Researcher: The target is an anti-sigma factor antagonist from Marinifilaceae: MLNFRMEDQSVVASLEGTRRINSKISDLVKKEIIEFIEQSGKQIVLDLKGISFIDSQGFSALKAIAELACAQDRLFALANVSDDVLELVELVGLKDAFVIGKN

The starting binder is a 121-residue nanobody: QLQLVESGGGLVQPGGSLRLSCAASGFNIRTYAMAWVRQPHGKGLEYIATIVSIIDMIWYSDSVKGRFTISRDNAKNTLYLQMNSLKPEDTAMYYCARLRQTIYGLVIDYKGQGTQVTVSS

Computed backbone of the complex, before any changes:
């Protein structure tokens, strides 16, 4: 389940009840964040605290969000990225597609 | 109108220190990724320090890590670079830059006119 927090310069989205971003939730994550991008006009942060794994459908969803943010001249940043997730990002060649903050 | 105005450069002896300032107008630096880049005479641009405030990220190149510190004052809309233990190879024009995110990484969106730093005996 996505939770959203509005801050002065950003919208922070967080995931509750999962340690994985996979096909079960990837479409929901994409849809919800895109809707907030269009409504808020603010920079977008996805807080990945507690996330240990992202599969190919999860990365496809994140890449689509990054592409939309880029088209709208907004930052899409990943916060609290674990070493495990960072390794996956590097493995799939997407490190440059995201602005990444580690734990 | 967007402006980035660097200041604080000058001539300094090896081992010395300088503090560069970058006054920004026309946008809020707290909502953008910001960087210091430098260009030695006759060479290309080198990214030396990047700050992304919304995720508390700071990056330094290996050439300056441990010697230079990037910081910002959001109230003054000003970016800083504290340069310590300066070496002759740090001689360059130093630019403040606003970065834009692309799917291939952060790229310079806007760059100031620069301030010269010369490290020489």
């Amino acid at each position: 389940m996505l939770n959203f927090r509005m801050e002065d310069q950003s919208v922070v989205a967080s995931l509750e009840g999962t340690r994985r971003i996979n096909s079960k939730i990837s479409d929901l994550v994409k849809k919800e964040i895109i809707e907030f991008i269009e409504q808020s006009g603010k920079q977008i942060v996805l807080d990945l605290k507690g996330i240990s794994f992202i599969d190919s459908q999860g990365f496809s969803a994140l890449k689509a969000i990054a592409e939309l943010a880029c088209a709208q001249d907004r930052l899409f940043a990943l916060a609290n990225v674990s070493d495990d997730v960072l390794e996956l990002v590097e493995l799939v060649g997407l490190k440059d597609a995201f602005v990444i903050g580690k734990n | 109108q967007l402006q980035l105005v660097e200041s604080g450069g000058g001539l300094v002896q090896p081992g010395g220190s300088l503090r560069l300032s970058c006054a920004a107008s026309g946008f809020n630096i707290r909502t953008y990724a910001m960087a210091w880049v430098r260009q030695p005479h006759g060479k290309g641009l080198e990214y030396i320090a990047t700050i992304v405030s919304i995720i508390d990220m700071i990056w330094y190149s290996d050439s300056v890590k441990g010697r230079f510190t990037i910081s910002r004052d959001n109230a003054k809309n000003t970016l800083y670079l504290q340069m310590n233990s300066l070496k002759p190879e740090d001689t360059a024009m130093y630019y403040c830059a606003r970065l834009r995110q692309t799917i291939y990484g952060l790229v310079i969106d806007y760059k100031g006119q620069g301030t010269q730093v010369t490290v020489s005996s």

How does it sit?

Modeller: All structures and outcomes here are computed predictions, with no binding measured. Numbering is sequential along each chain, without an antibody scheme.

The binder's Arg30 and Thr31 rest against target Gln9, while its Val52, Ile54 and Ile55 cover a largely hydrophobic patch including target Val45, Leu75, Ala77 and Val99. In the binder's CDR3 loop, Gln101 hydrogen-bonds to the target backbone at Phe76 and Ala97, Ile103 meets target Glu67, Gly105 pairs with the backbone of target Asp96, and Leu106 leans on target Val99.

Researcher: Binder Tyr104 only grazes target Asp96. Would Y104S strengthen binding?

Modeller: No, predicted binding stays about the same. Serine grazes Asp96 too, suggesting the ring contributes little. The start remains the parent sequence, the best so far.

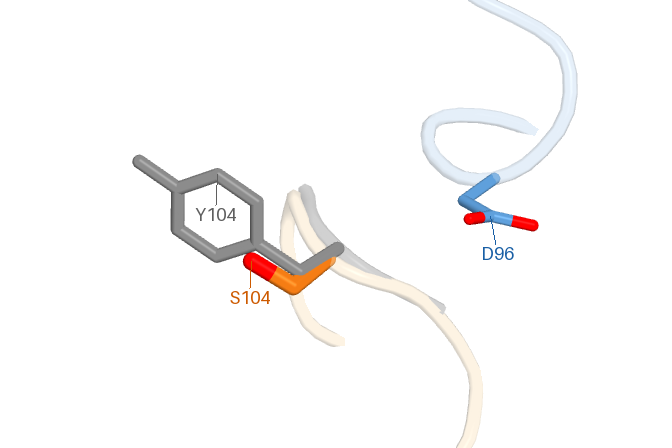
Y104S beside target Asp96, with the old side chain gray, the new one orange and target residues blue. Dashes in these pictures mark polar contacts in a single prediction; the text follows the consensus of the predictions, so the two can differ.

Researcher: Binder Thr102 lightly touches target Cys70, Asp96 and Ala97. Is T102S worth synthesizing for tighter binding?

Modeller: No, it is predicted to bind worse, and no reliable pose emerges. Threonine's extra methyl may help shape the loop.

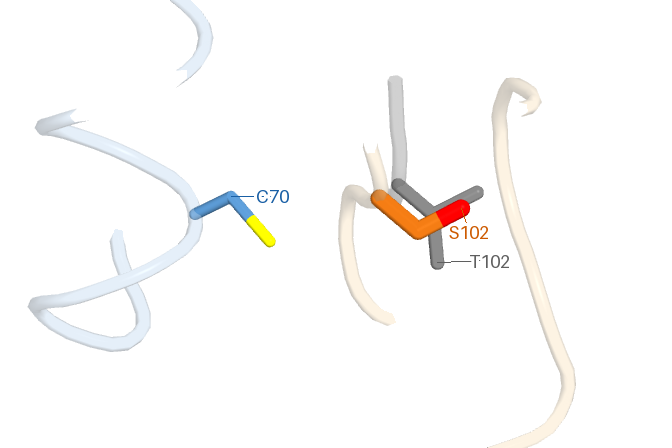
T102S beside target Cys70.

Researcher: Binder Ile103 lies against target Glu67. Weaker or stronger with I103L?

Modeller: Stronger, by prediction. Leucine keeps Glu67 and also reaches target Ala66 and Cys70. Branching farther from the backbone probably fits this helix face better. This design becomes the parent sequence.

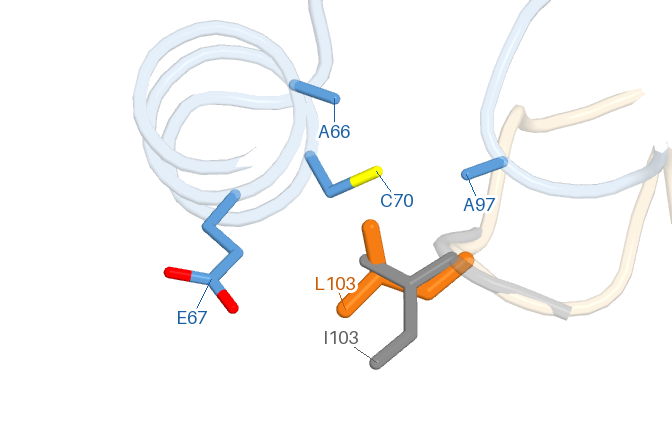
I103L with target Ala66, Glu67, Cys70 and Ala97.

Researcher: Binder Leu106 now just brushes target Leu75 and Val99. How does binding shift, if at all, with L106V?

Modeller: It shifts sharply downward in the prediction, leaving no dependable pose. Leucine's faint contacts do not explain so large a loss.

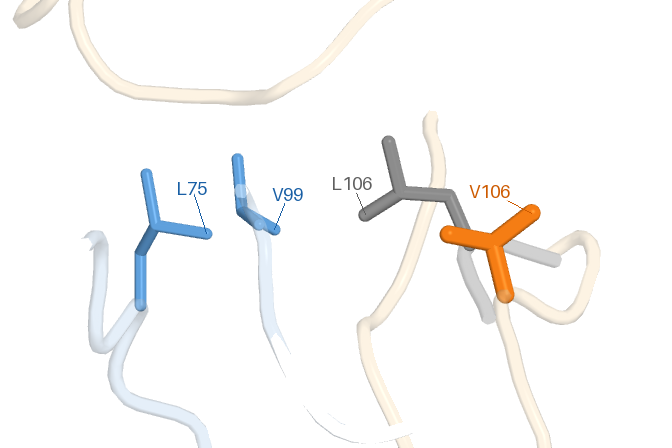
L106V near target Leu75 and Val99.

Researcher: Binder Leu103 sits on the target helix, Gly105 bonds to target Asp96, and Leu106 skims target Leu75 and Val99. Is binding lower or higher after L103H+G105Y+L106M?

Modeller: Much lower, as modelled, with the binder's placement uncertain. A more polar residue at 103 or bulk at 105 could be responsible, but the three mutations cannot be separated here.

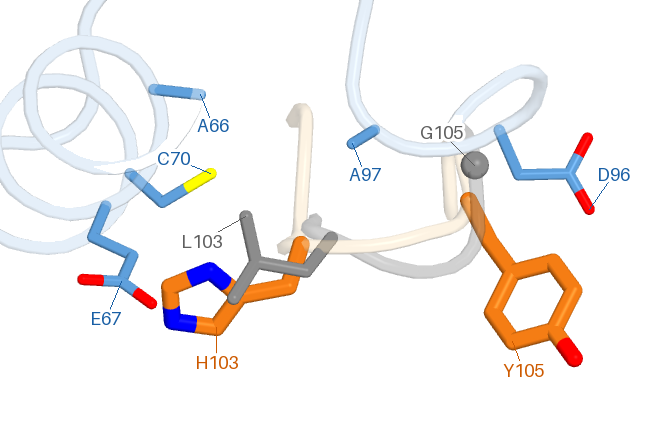
L103H and G105Y laid onto the parent's pose, with target Ala66, Glu67, Cys70, Asp96 and Ala97.

Researcher: Binder Gly105 hydrogen-bonds to target Asp96, backbone to backbone. Is G105S likely to hurt the interaction?

Modeller: Yes, it is expected to hurt badly, and no convincing complex forms. That bond may require a backbone shape or close approach that glycine allows best.

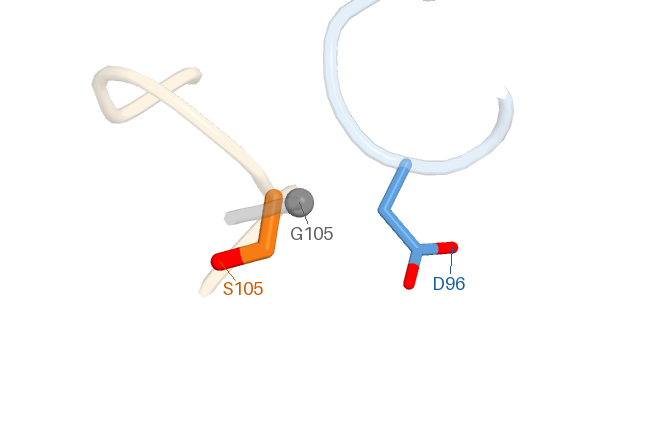
G105S beside target Asp96.

Researcher: Back to binder Leu106, at the fringe of target Leu75 and Val99. Would L106Y make binding stronger?

Modeller: No, predicted binding weakens greatly, without a trustworthy pose. Since smaller valine and larger tyrosine both lose, leucine's particular shape may support the loop.

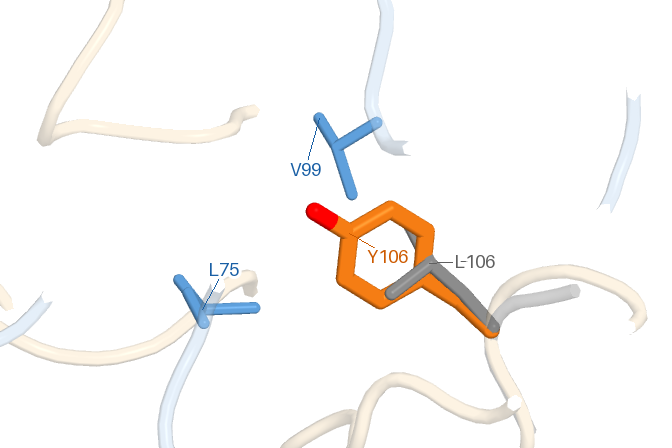
L106Y laid onto the parent's pose, near target Leu75 and Val99.

Researcher: Is T102Q worth making for tighter binding, given the threonine's slight contact with target Cys70, Asp96 and Ala97?

Modeller: No, it is computed to bind far worse, and its position is unresolved. Glutamine and serine both lack threonine's beta branch, which may steady the loop. The parent sequence still carries only I103L.

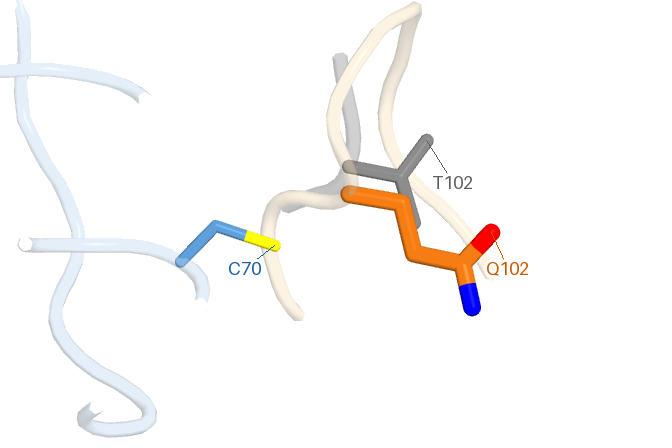
T102Q beside target Cys70.

Researcher: Binder Thr31 rests on target Gln9, Tyr32 grazes target Asp73 and Leu75, and Tyr104 grazes target Asp96. Weaker or stronger with T31Q+Y32R+Y104H?

Modeller: Much stronger, the prediction says. Binder Gln31 adds a hydrogen bond to target Gln9, Arg32 forms a salt bridge with target Asp73, and His104 remains peripheral. Binder Arg100 also settles against Asp73. Charge pairing is a plausible reason, although no design isolates it. All three mutations enter the parent sequence.

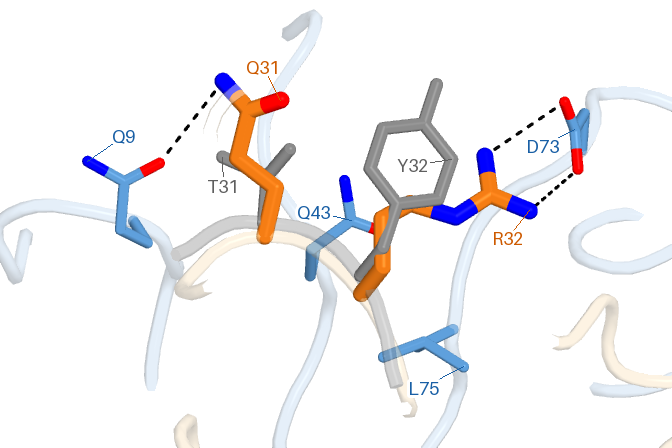
T31Q and Y32R with target Gln9, Gln43, Asp73 and Leu75.

Researcher: Binder Gln31 both presses against target Gln9 and hydrogen-bonds to it. Is binding lower or higher after Q31A?

Modeller: Higher, as computed. Alanine loses the hydrogen bond but keeps the packing, and binder Gln101 gains contact with target Cys70. The bond may not have repaid the cost of immobilizing a flexible side chain and removing its water. Ala31 joins the parent sequence.

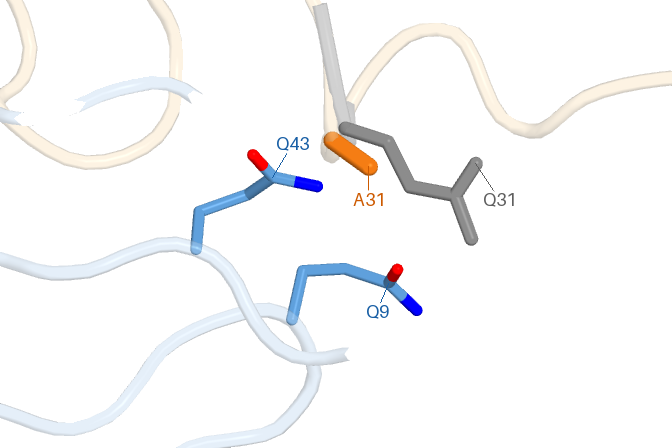
Q31A with target Gln9 and Gln43.

Researcher: Binder Gly105 still has its backbone bond to target Asp96. Is G105K likely to hurt?

Modeller: Yes, the predicted loss is large. Lysine scarcely reaches Asp96, and the bond is gone. Binder Gln101 and Leu103 also lose hydrogen bonds to the backbone of target Ala97, and Gln101 leaves target Cys70. A side chain here seems to dislodge the neighboring stretch of loop.

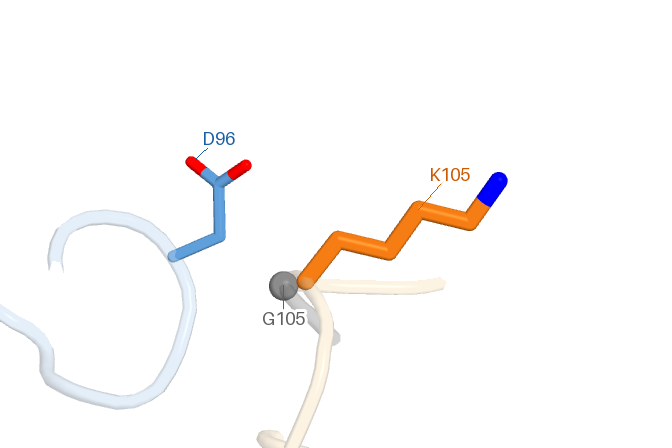
G105K beside target Asp96.

Researcher: Binder Ala33 brushes target Leu75. Binder Gln101 lies against target Cys70, Leu75 and Val99 and bonds to Phe76 and Ala97, while binder Leu103 meets target Ala66, Glu67 and Ala97. Would A33I+Q101W+L103R strengthen binding?

Modeller: No, modelled binding becomes far weaker, with no reliable pose. Tryptophan cannot reproduce glutamine's pairing of hydrogen-bond donor and acceptor, but either other mutation could also contribute.

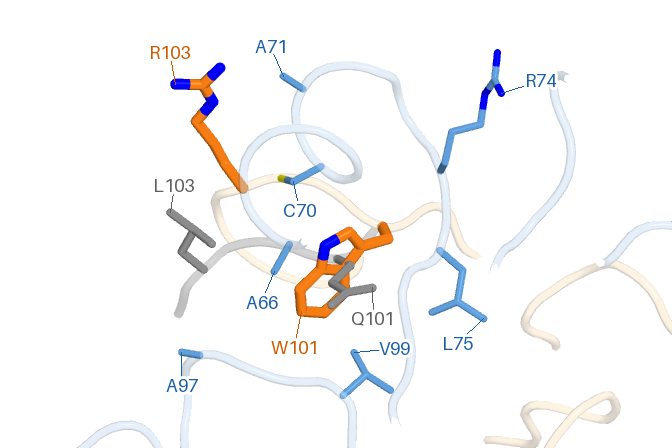
Q101W and L103R with target Ala66, Cys70, Ala71, Arg74, Leu75, Ala97 and Val99.

Researcher: Binder His104 hardly contacts target Asp96. Is H104E worth synthesizing for tighter binding?

Modeller: Probably not; predicted binding looks unchanged. Glutamate is equally peripheral and perhaps faces solvent, which would soften any repulsion from Asp96. The parent sequence keeps histidine.

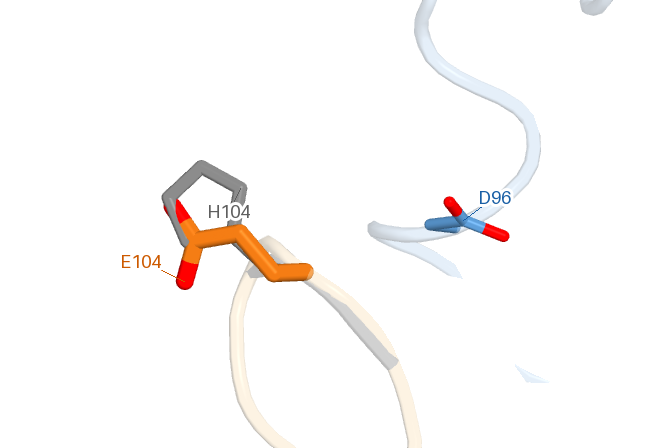
H104E beside target Asp96.

Researcher: Binder Ala31 touches target Gln9, Leu103 holds target Ala66, Glu67 and Ala97, and Gly105 bonds to target Asp96. Weaker or stronger with A31T+L103N+G105Y?

Modeller: Far weaker, by prediction, and the binder cannot be placed with confidence. Losing glycine might suffice, judging from the single mutations there, though polar asparagine may also suit the helix poorly.

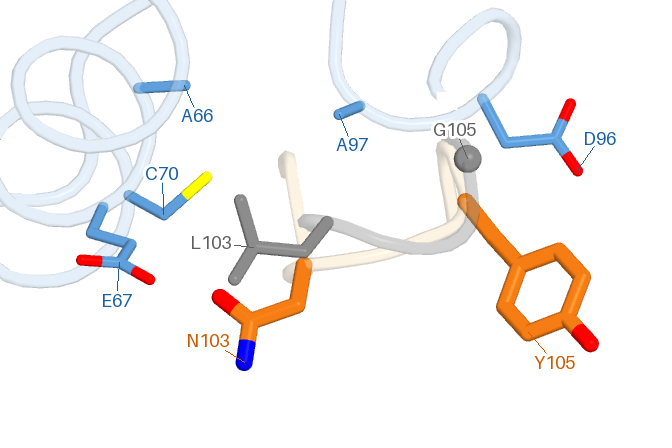
L103N and G105Y laid onto the parent's pose, with target Ala66, Glu67, Cys70, Asp96 and Ala97.

Researcher: Binder Asn28 skims target Gln9, Arg100 makes a salt bridge with target Asp73 and bonds to the backbone of target Cys70, and Leu103 sits as before. How does binding shift, if at all, with N28S+R100H+L103V?

Modeller: Steeply downward, as computed. Binder Ser28 still skims Gln9. His100 contacts target Cys70 and hydrogen-bonds to Asp73, but lacks the salt bridge. Val103 leaves target Ala66 and Glu67, merely brushing Asp96 and Ala97. Binder Gln101 loses Cys70, while Leu106 gains packing against target Val99. The lost charge pair and helix contact are both plausible causes.

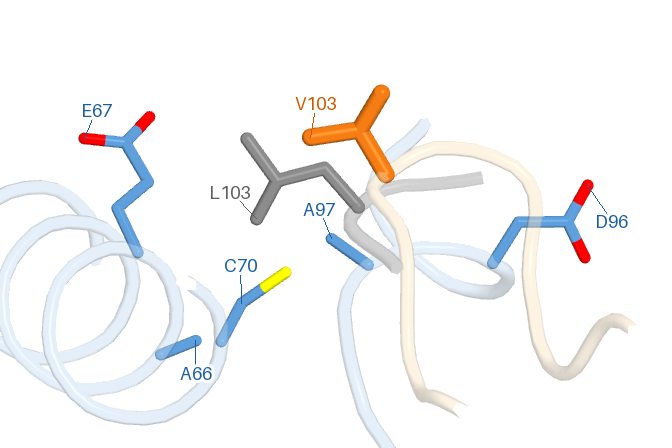
L103V with target Ala66, Glu67, Cys70, Asp96 and Ala97.

Researcher: Binder Arg32 pairs with target Asp73, Ile55 covers target Val45 and Ala77, and Thr102 grazes target Cys70, Asp96 and Ala97. Is binding lower or higher after R32K+I55L+T102N?

Modeller: Much lower, in the prediction. Binder Lys32 keeps the charge but loses the salt bridge, Leu55 trades target Val45 for Ala79 and Val99, and Asn102 only brushes target Cys70 and Asp96. Binder Arg100 and Gln101 lose their packing against target Asp73 and Cys70 respectively, and Leu103 loses its bond to target Ala97. The interface appears broadly loosened, and no single mutation can be blamed.

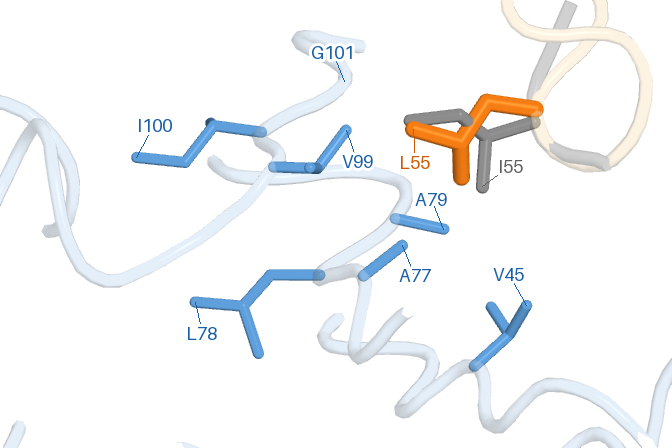
I55L with target residues including Val45, Ala77, Ala79 and Val99.

Researcher: Which design ranks best overall?

Modeller: The one carrying T31A+Y32R+I103L+Y104H, predicted to bind far better than the start: QLQLVESGGGLVQPGGSLRLSCAASGFNIRARAMAWVRQPHGKGLEYIATIVSIIDMIWYSDSVKGRFTISRDNAKNTLYLQMNSLKPEDTAMYYCARLRQTLHGLVIDYKGQGTQVTVSS

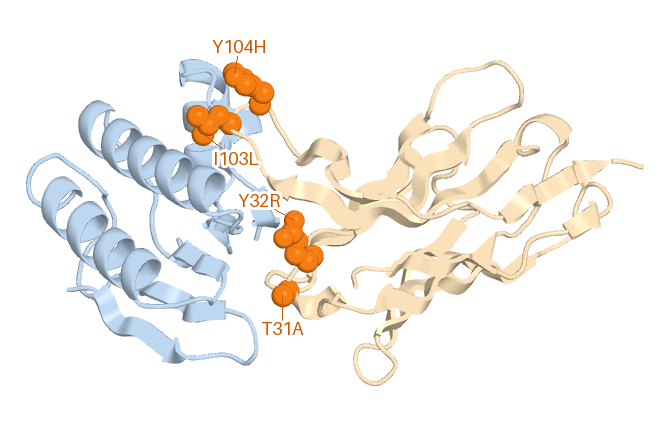
The whole final complex, with the target pale blue, the binder pale orange and side chains that differ from the start as orange spheres.

Researcher: What does this target want from a binder?

Modeller: The predictions favor a CDR3 fitted closely to the target's backbone. Binder Gln101 bonds to target Phe76 and Ala97, Gly105 bonds to target Asp96, and Leu103 bonds to target Ala97 while lying against the helix at Ala66 and Glu67.

The best design also brings arginines at binder positions 32 and 100 to target Asp73, although binder Asp109 puts a like charge nearby. Its aliphatic Val52, Ile54 and Ile55 cover the hydrophobic patch. Those side chains were never varied alone, so their individual worth is less certain. Beside target Gln9, alanine is favored over glutamine at binder position 31, while position 104 appears tolerant.

The predictions argue against any side chain at binder position 105, and against replacing Thr102 or Leu106, which matter despite their faint contacts. Designs that gave up Gln101, Leu103 or either arginine also fared badly, always alongside other mutations.